# Shaping a minibinder against a Janthinobacterium DUF4952 protein

The target was a DUF4952 domain-containing protein from Janthinobacterium.

Target sequence: MQVSKLTTLLPWLFLLGAGGAQGAGLACGDFLSQLGKKPAYLVYQGCQQNRERQDQPFEARYAVDGKHAQQAEAYLRRTYGLPKLKRYCCAWDSTPHSWRDRRTGYGYVLLMATGETLVRRRDAWPQIERFTVQVDGYAQDP

Starting minibinder sequence: GGDAERAARRAQLLENLEQAIDRYAEVVENGYSEEMQQKWLELTRKAYRRLVNNINGLPEDAQ

Here is the predicted structure of the unmutated complex.
């Protein structure tokens, strides 16, 4: 307490004031905007911590209109390495893709998917009302 | 005719069920998120019901 608390209060105040959210550790929020320049068609829906899952990740969610879904997929593939979505039975899913942000050291898992849809071709994605993108953020590497 | 269309639809419904089962198994075995596991469980159950309804001459989404 003595070694870190008084000194920590002064340095923590300067870090919080100067560094913003990036210096204070991972907080639930719009991870895609924190990590890069998020396109507007990736519409942030909120973030919640899932305390029922192992490592209790922060789960950030985004909506994408089907008219922009190919653009969104391309951006996420180019920027973060998202695997190409495939059609299974009755929906489109990527496999989850994990990486660690080199600047902060935080781990992330990204996926993109639809709900049930009759759309079977990628060129018809504009007919799908909504794709979901979820970004899980982990404060510590297990 | 009608029998061919019904048989073609049944074949498609069977293929859907097989794909949903395979995807659900992958999602569970690889420990994907609870949301993905629940989604594919529900899609698999729905695919099964649609196939059974077709076999029984019922509307696909009949309870």
């Amino acid at each position: 307490m003595q070694v870190s608390k008084l000194t920590t209060l002064l340095p923590w105040l300067f870090l919080l004031g100067a560094g913003g959210a990036q210096g204070a550790g991972l907080a639930c929020g719009d991870f895609l905007s924190q990590l890069g320049k998020k396109p507007a068609y990736l519409v942030y829906q909120g973030c919640q911590q899932n305390r029922e899952r192992q490592d209790q990740p922060f789960e950030a969610r985004y909506a994408v209109d089907g008219k922009h879904a190919q653009q969104a997929e391309a951006y996420l593939r180019r920027t973060y390495g998202l695997p190409k979505l495939k059609r299974y039975c009755c929906a489109w899913d990527s496999t989850p893709h994990s990486w660690r942000d080199r600047r902060t050291g935080y781990g992330y898992v990204l996926l993109m998917a639809t709900g049930e849809t009759l759309v079977r071709r990628r060129d018809a994605w504009p007919q799908i009302e909504r794709f979901t993108v979820q970004v899980d953020g982990y404060a510590q590497d297990p | 005719g009608g029998d061919a269309e019904r048989a073609a639809r049944r074949a498609q419904l069977l293929e859907n069920l097989e794909q949903a089962i395979d995807r659900y198994a992958e999602v569970v075995e690889n420990g994907y998120s609870e949301e993905m596991q629940q989604k594919w469980l529900e899609l698999t159950r729905k695919a099964y019901r649609r196939l059974v309804n077709n076999i029984n001459g019922l509307p696909e989404d009949a309870q």

All structures were computed, and each substitution's effect was judged from the predicted interface rather than measured.

## The contacts around target Asp93 and Cys89

The first step changed binder Arg23 to Trp and Lys39 to Trp. Predicted affinity decreased sharply, and the binder could no longer be placed reliably on the target. Arg23 in helix 1 and Lys39 in helix 2 had each formed a salt bridge with target Asp93 and a hydrogen bond to the target backbone. Bulky, uncharged rings may have fitted poorly around this acidic residue, although either substitution could have been responsible. The starting sequence remained the working design.

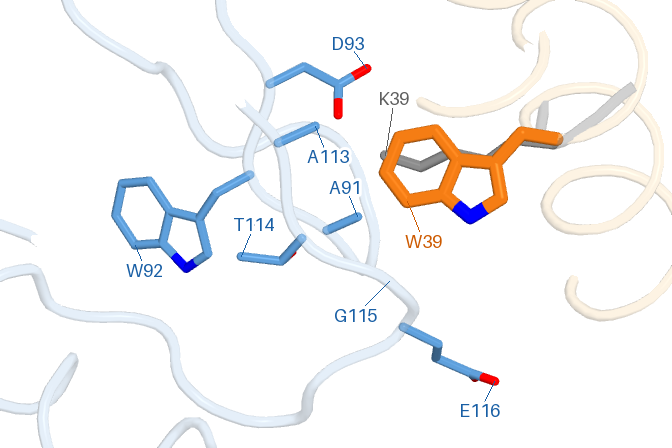
Lys39 to Trp, overlaid on the earlier pose, with the old side chain gray, the new one orange and target residues, including Asp93 and Thr114, blue. Throughout, dashed lines are the polar contacts of just the one model drawn; the text goes by what most predictions agree on, which may be fewer bonds.

Step 2 changed Arg23 to His, which was predicted to be beneficial. Histidine still lay against target Tyr88 and replaced the salt bridge to target Asp93 with a hydrogen bond. Binder Tyr32 gained packing and a hydrogen bond with the same aspartate, while binder Lys39 lost its salt bridge to it. The compact polar ring may have allowed a better arrangement of neighbors around the carboxylate. His23 was kept.

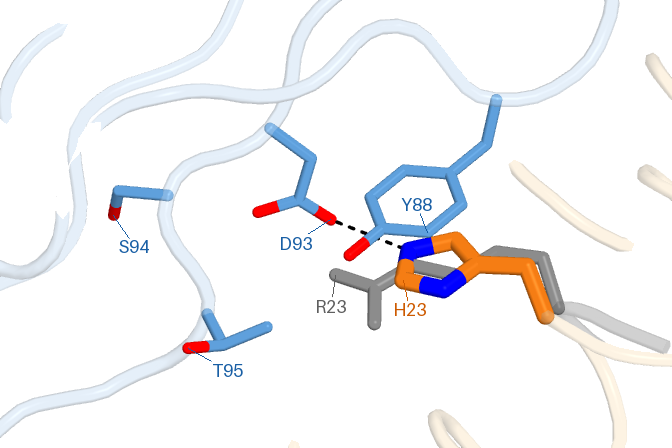
Arg23 to His, beside target Tyr88, Asp93, Ser94 and Thr95.

In step 3, Asn16 to Asp was combined with Lys46 to Leu, and predicted affinity increased. In helix 1, Asp16 preserved the contact with target Cys89 and added a salt bridge to target Arg120. In helix 2, Leu46 rested against target Glu116, where lysine had formed a salt bridge. Either the new charge pair or the nonpolar packing could explain the gain. Both substitutions entered the working design.

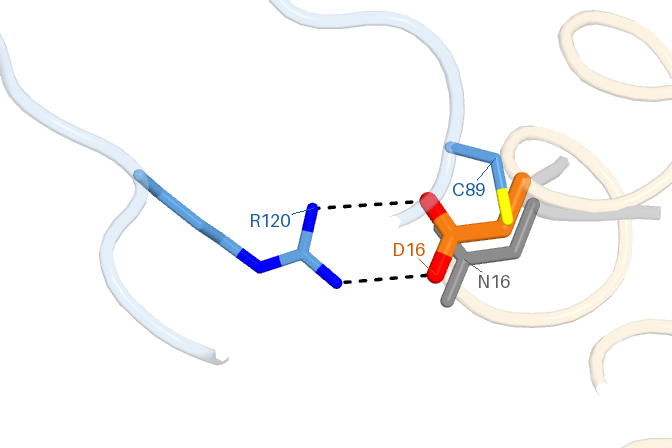
Asn16 to Asp, with target Cys89 and Arg120.

Step 4 paired Ala20 to Asp with Ser33 to Glu. The combination was predicted to be strongly deleterious and gave no dependable binding geometry. Ala20 in helix 1 had sat against target Cys89, and Ser33, in the loop between the helices, against target Arg53. A carboxylate may have been hard to accommodate in place of alanine's methyl group, or glutamate may have been too long for the loop site. Neither was retained.

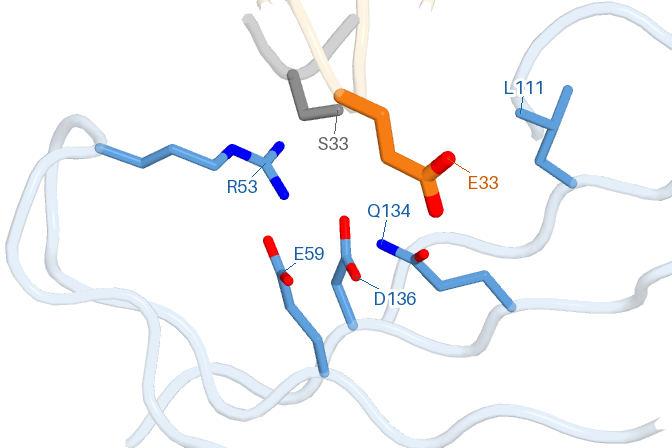
Ser33 to Glu, overlaid on the earlier pose near target Arg53, Glu59 and Gln134.

## The connecting loop and its flanking helices

When step 5 changed Glu35 to Asn, near the start of helix 2, predicted affinity decreased. Glutamate's salt bridge with target Arg61 gave way to a glancing contact, and binder Tyr32 stopped packing against target Asp93. The contacts alone did not establish whether either loss caused the decline. Glu35 stayed.

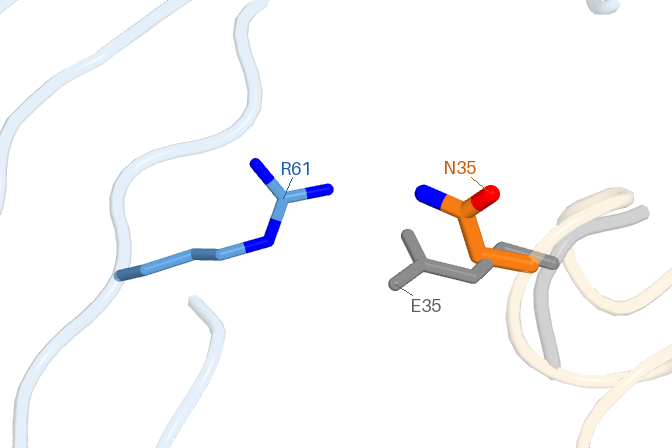
Glu35 to Asn, with target Arg61.

Step 6 introduced Gln19 to Trp and Trp40 to Asn. Predicted affinity fell steeply, and no convincing complex emerged. Gln19 in helix 1 had touched target Cys89 and hydrogen-bonded to its backbone. Trp40 in helix 2 had covered target Tyr88, Ala91 and Asp93, with a hydrogen bond to the aspartate. Asparagine was probably too small to cover that surface, but the added bulk at position 19 could also have interfered. Both substitutions were discarded.

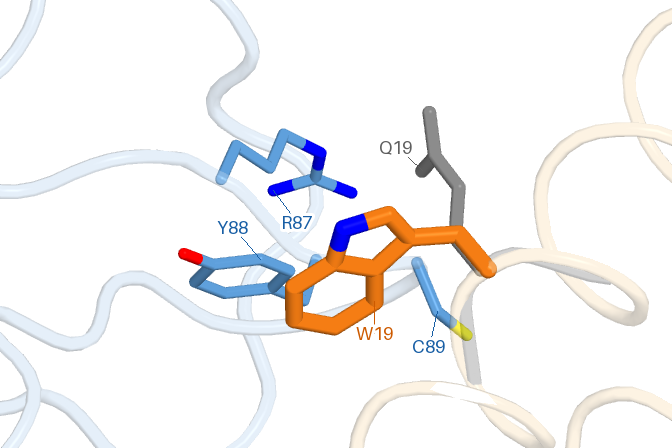
Gln19 to Trp, overlaid on the earlier pose beside target Arg87, Tyr88 and Cys89.

Glu35 to Tyr and Leu46 to Asn, made together in step 7, were predicted to be highly deleterious. Tyr35 leaned on target Arg61 without the former salt bridge, and Asn46 exchanged leucine's packing against target Glu116 for a hydrogen bond. The binder loop also lost contacts: Tyr32 with target Asp93, and Ser33 with target Arg53. This loosening may have contributed, though it could not be assigned to one substitution. The working design was unchanged.

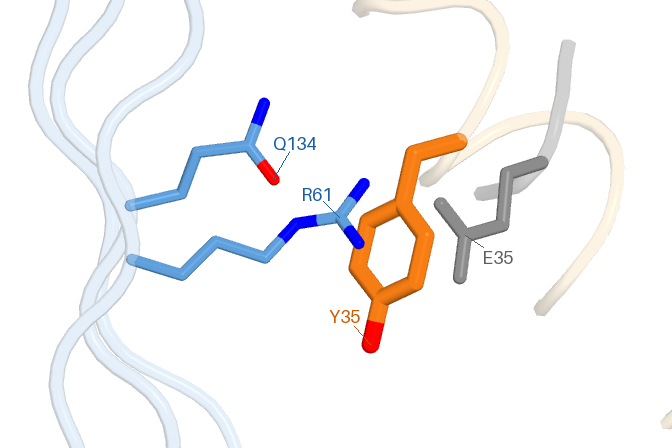
Glu35 to Tyr, with target Arg61 and Gln134.

Step 8 changed Ser33 to Asp and Glu60 to Pro, and predicted affinity rose. Asp33 kept serine's contact with target Arg53 and added a salt bridge to target Arg61 and a hydrogen bond to target Gln134, despite lying near the like charge of target Glu59. Binder Met36 also gained packing against that glutamine. Position 60, in the binder's tail, made no lasting target contact before or after. The new contacts suggested a role for Asp33, but proline might have acted indirectly by stiffening the tail. Both were carried forward.

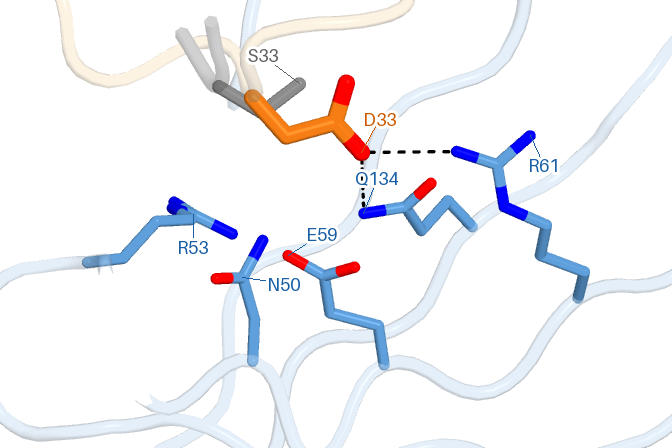
Ser33 to Asp, among target Arg53, Glu59, Arg61 and Gln134.

## The binding face of helix 2

Step 9, Leu43 to Phe, was predicted to be deleterious. Leucine had lain against target Glu116, and the larger ring reached target Cys90 and Ala91 as well. However, packing was lost between binder Gln19 and target Cys89, and between binder Met36 and target Gln134. The ring may have gained local contact at the expense of the wider fit, so Leu43 remained.

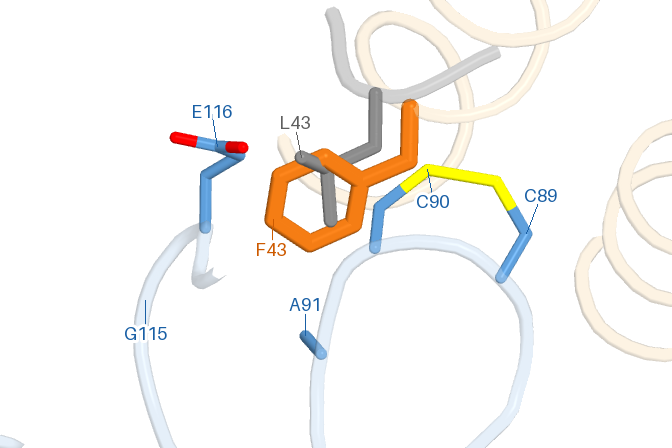
Leu43 to Phe, near target Cys90, Ala91 and Glu116.

Changing Arg50 to Phe in step 10 greatly decreased predicted affinity and left the binder's placement uncertain. Arg50 had formed a salt bridge with target Glu116, which a nonpolar ring could not reproduce. Because this substitution was made alone, it suggested that a long, positively charged side chain mattered here. Arg50 was retained.

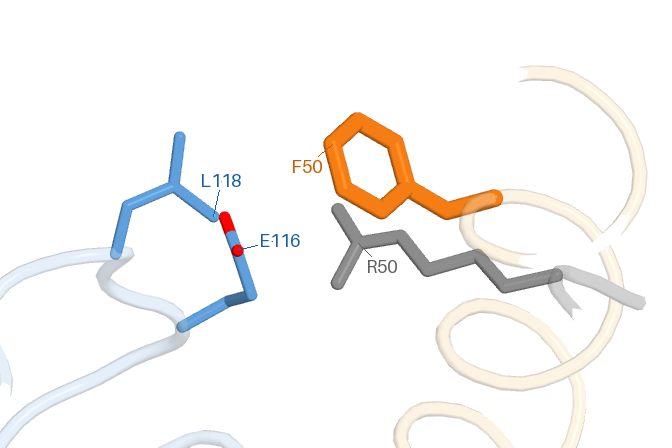
Arg50 to Phe, overlaid on the earlier pose with target Glu116 and Leu118.

Step 11 changed Trp40 to Met and was predicted to be severely deleterious, with no well-defined complex. Methionine is hydrophobic, but its thin, flexible chain probably could not replace the broad indole surface against target Tyr88, Ala91 and Asp93. The working design kept Trp40.

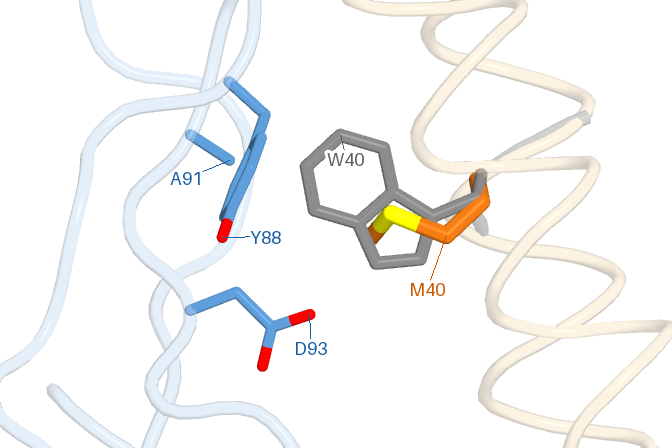
Trp40 to Met, overlaid on the earlier pose with target Tyr88, Ala91 and Asp93.

Step 12 combined Tyr32 to Glu with Trp40 to Tyr. Predicted affinity dropped substantially, and the binder shifted on the target. Glu32 still touched target Pro96 but lacked tyrosine's contacts with target Asp93 and Leu111. Tyr40 hydrogen-bonded to target Asp93 and lay against it and target Pro96, leaving target Tyr88 and Ala91. New contacts appeared elsewhere, including a salt bridge from binder Asp33 to target Arg53, but binder Gln19 lost its hold on target Cys89. A smaller ring, an added negative charge near target Asp93, or both may have driven the shift. The pair was dropped.

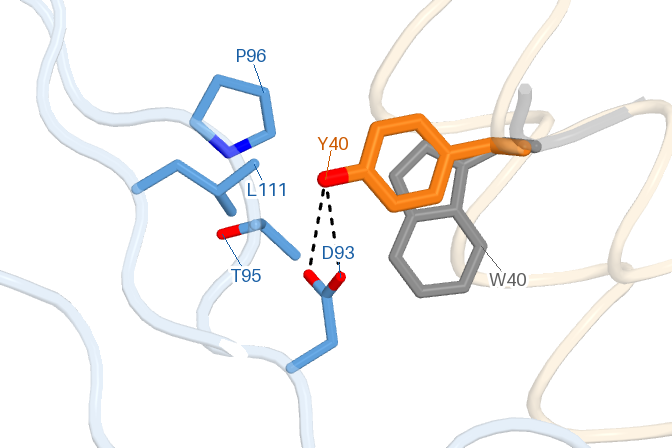
Trp40 to Tyr, with the old binder overlaid on the new pose near target Asp93, Thr95, Pro96 and Leu111.

## The contacts around target Arg61 and Arg120

In step 13, Glu35 to Leu was predicted to be roughly neutral. Leucine only grazed target Arg61, removing the salt bridge, and binder Met36 lost contact with target Gln134. The bridge therefore seemed dispensable, and its loss alone could not account for the earlier decline with asparagine. Leucine's greater preference for helices was one possible explanation. Glu35 remained in place.

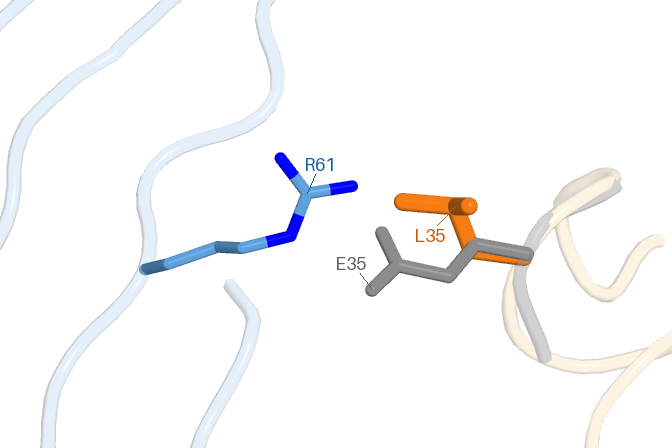
Glu35 to Leu, with target Arg61.

Step 14 changed Gln12 to Arg and Lys39 to Glu. A large decrease in predicted affinity followed, with no trustworthy placement of the binder. Gln12 in helix 1 had rested against target Arg120, and Lys39 had donated a hydrogen bond to the backbone of target Thr114. Arginine may have been repelled by target Arg120, while glutamate could not donate that bond and brought negative charge toward an acidic surface. Their effects were not separated, and neither was kept.

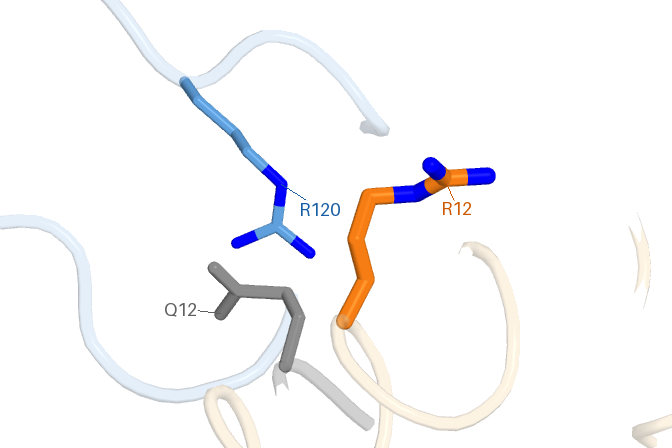
Gln12 to Arg, with target Arg120.

Asn30 to Ala and Asp33 to Ser, both in the connecting loop, left predicted affinity about the same in step 15. Ala30 lost a faint contact with target Pro96. Ser33 still met target Arg53 but lacked aspartate's bonds to target Arg61 and Gln134, as well as its like-charge approach to target Glu59. These effects may have offset each other, or Ala30 may have compensated, so the gain in step 8 could not safely be credited to Asp33. The working design stayed as it was.

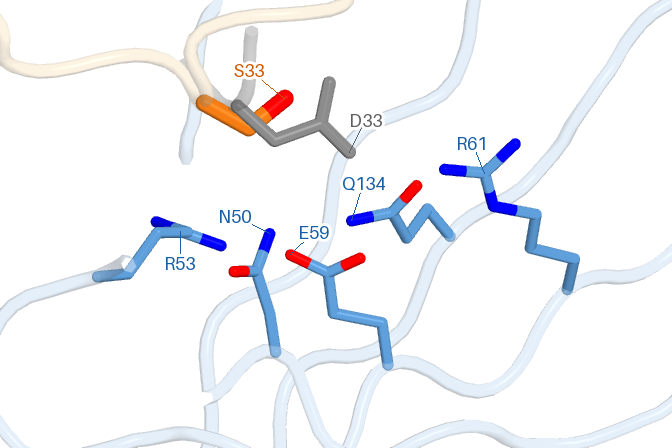
Asp33 to Ser, among target Arg53, Glu59, Arg61 and Gln134.

Step 16 changed Glu35 to Asp, with an essentially neutral predicted effect. The shorter acidic side chain still formed the salt bridge with target Arg61, suggesting some tolerance for length at this position. It was not adopted.

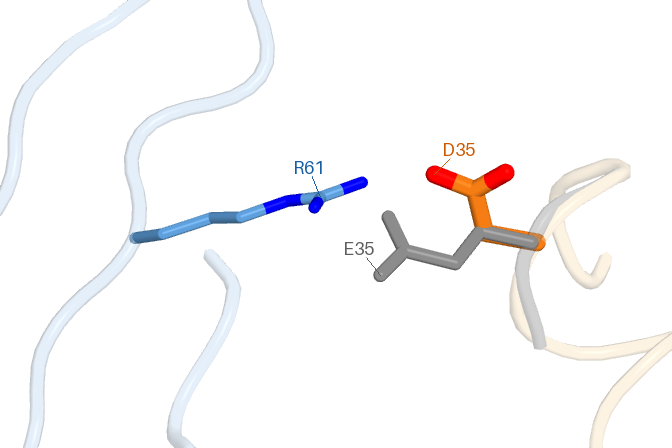
Glu35 to Asp, with target Arg61.

## The interface as a whole

The best design was the one reached in step 8, with predicted affinity far above that of the start. It carried Asn16 to Asp, Arg23 to His, Ser33 to Asp, Lys46 to Leu and Glu60 to Pro.

Final sequence: GGDAERAARRAQLLEDLEQAIDHYAEVVENGYDEEMQQKWLELTRLAYRRLVNNINGLPPDAQ

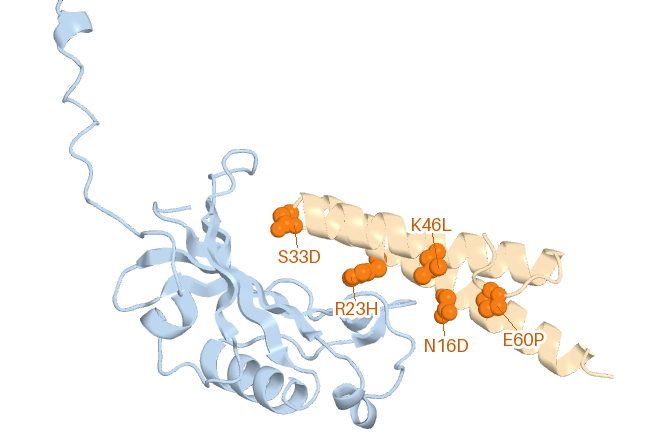
The final complex, with the target pale blue, the binder pale orange and side chains that differ from the start as orange spheres.

The predictions most clearly favored a broad aromatic side chain at binder position 40, where tryptophan covered target Tyr88, Ala91 and Asp93, and a positive one at position 50, where arginine paired with target Glu116. Histidine was preferred to arginine at position 23, joining binder Tyr32 in hydrogen bonding to target Asp93, and leucine was preferred to phenylalanine at position 43.

Paired substitutions gave less certain support to an acid at binder position 16 facing target Arg120, binder Gln19 and a small residue at position 20 against target Cys89, and binder Lys39 and Leu46 along helix 2. Position 33 accommodated aspartate or serine, and position 35 accepted glutamate, aspartate or leucine better than asparagine. The predictions argued against shrinking binder Trp40, placing phenylalanine at position 43 or 50 and, more tentatively, bringing like charges toward target Asp93 or Arg120.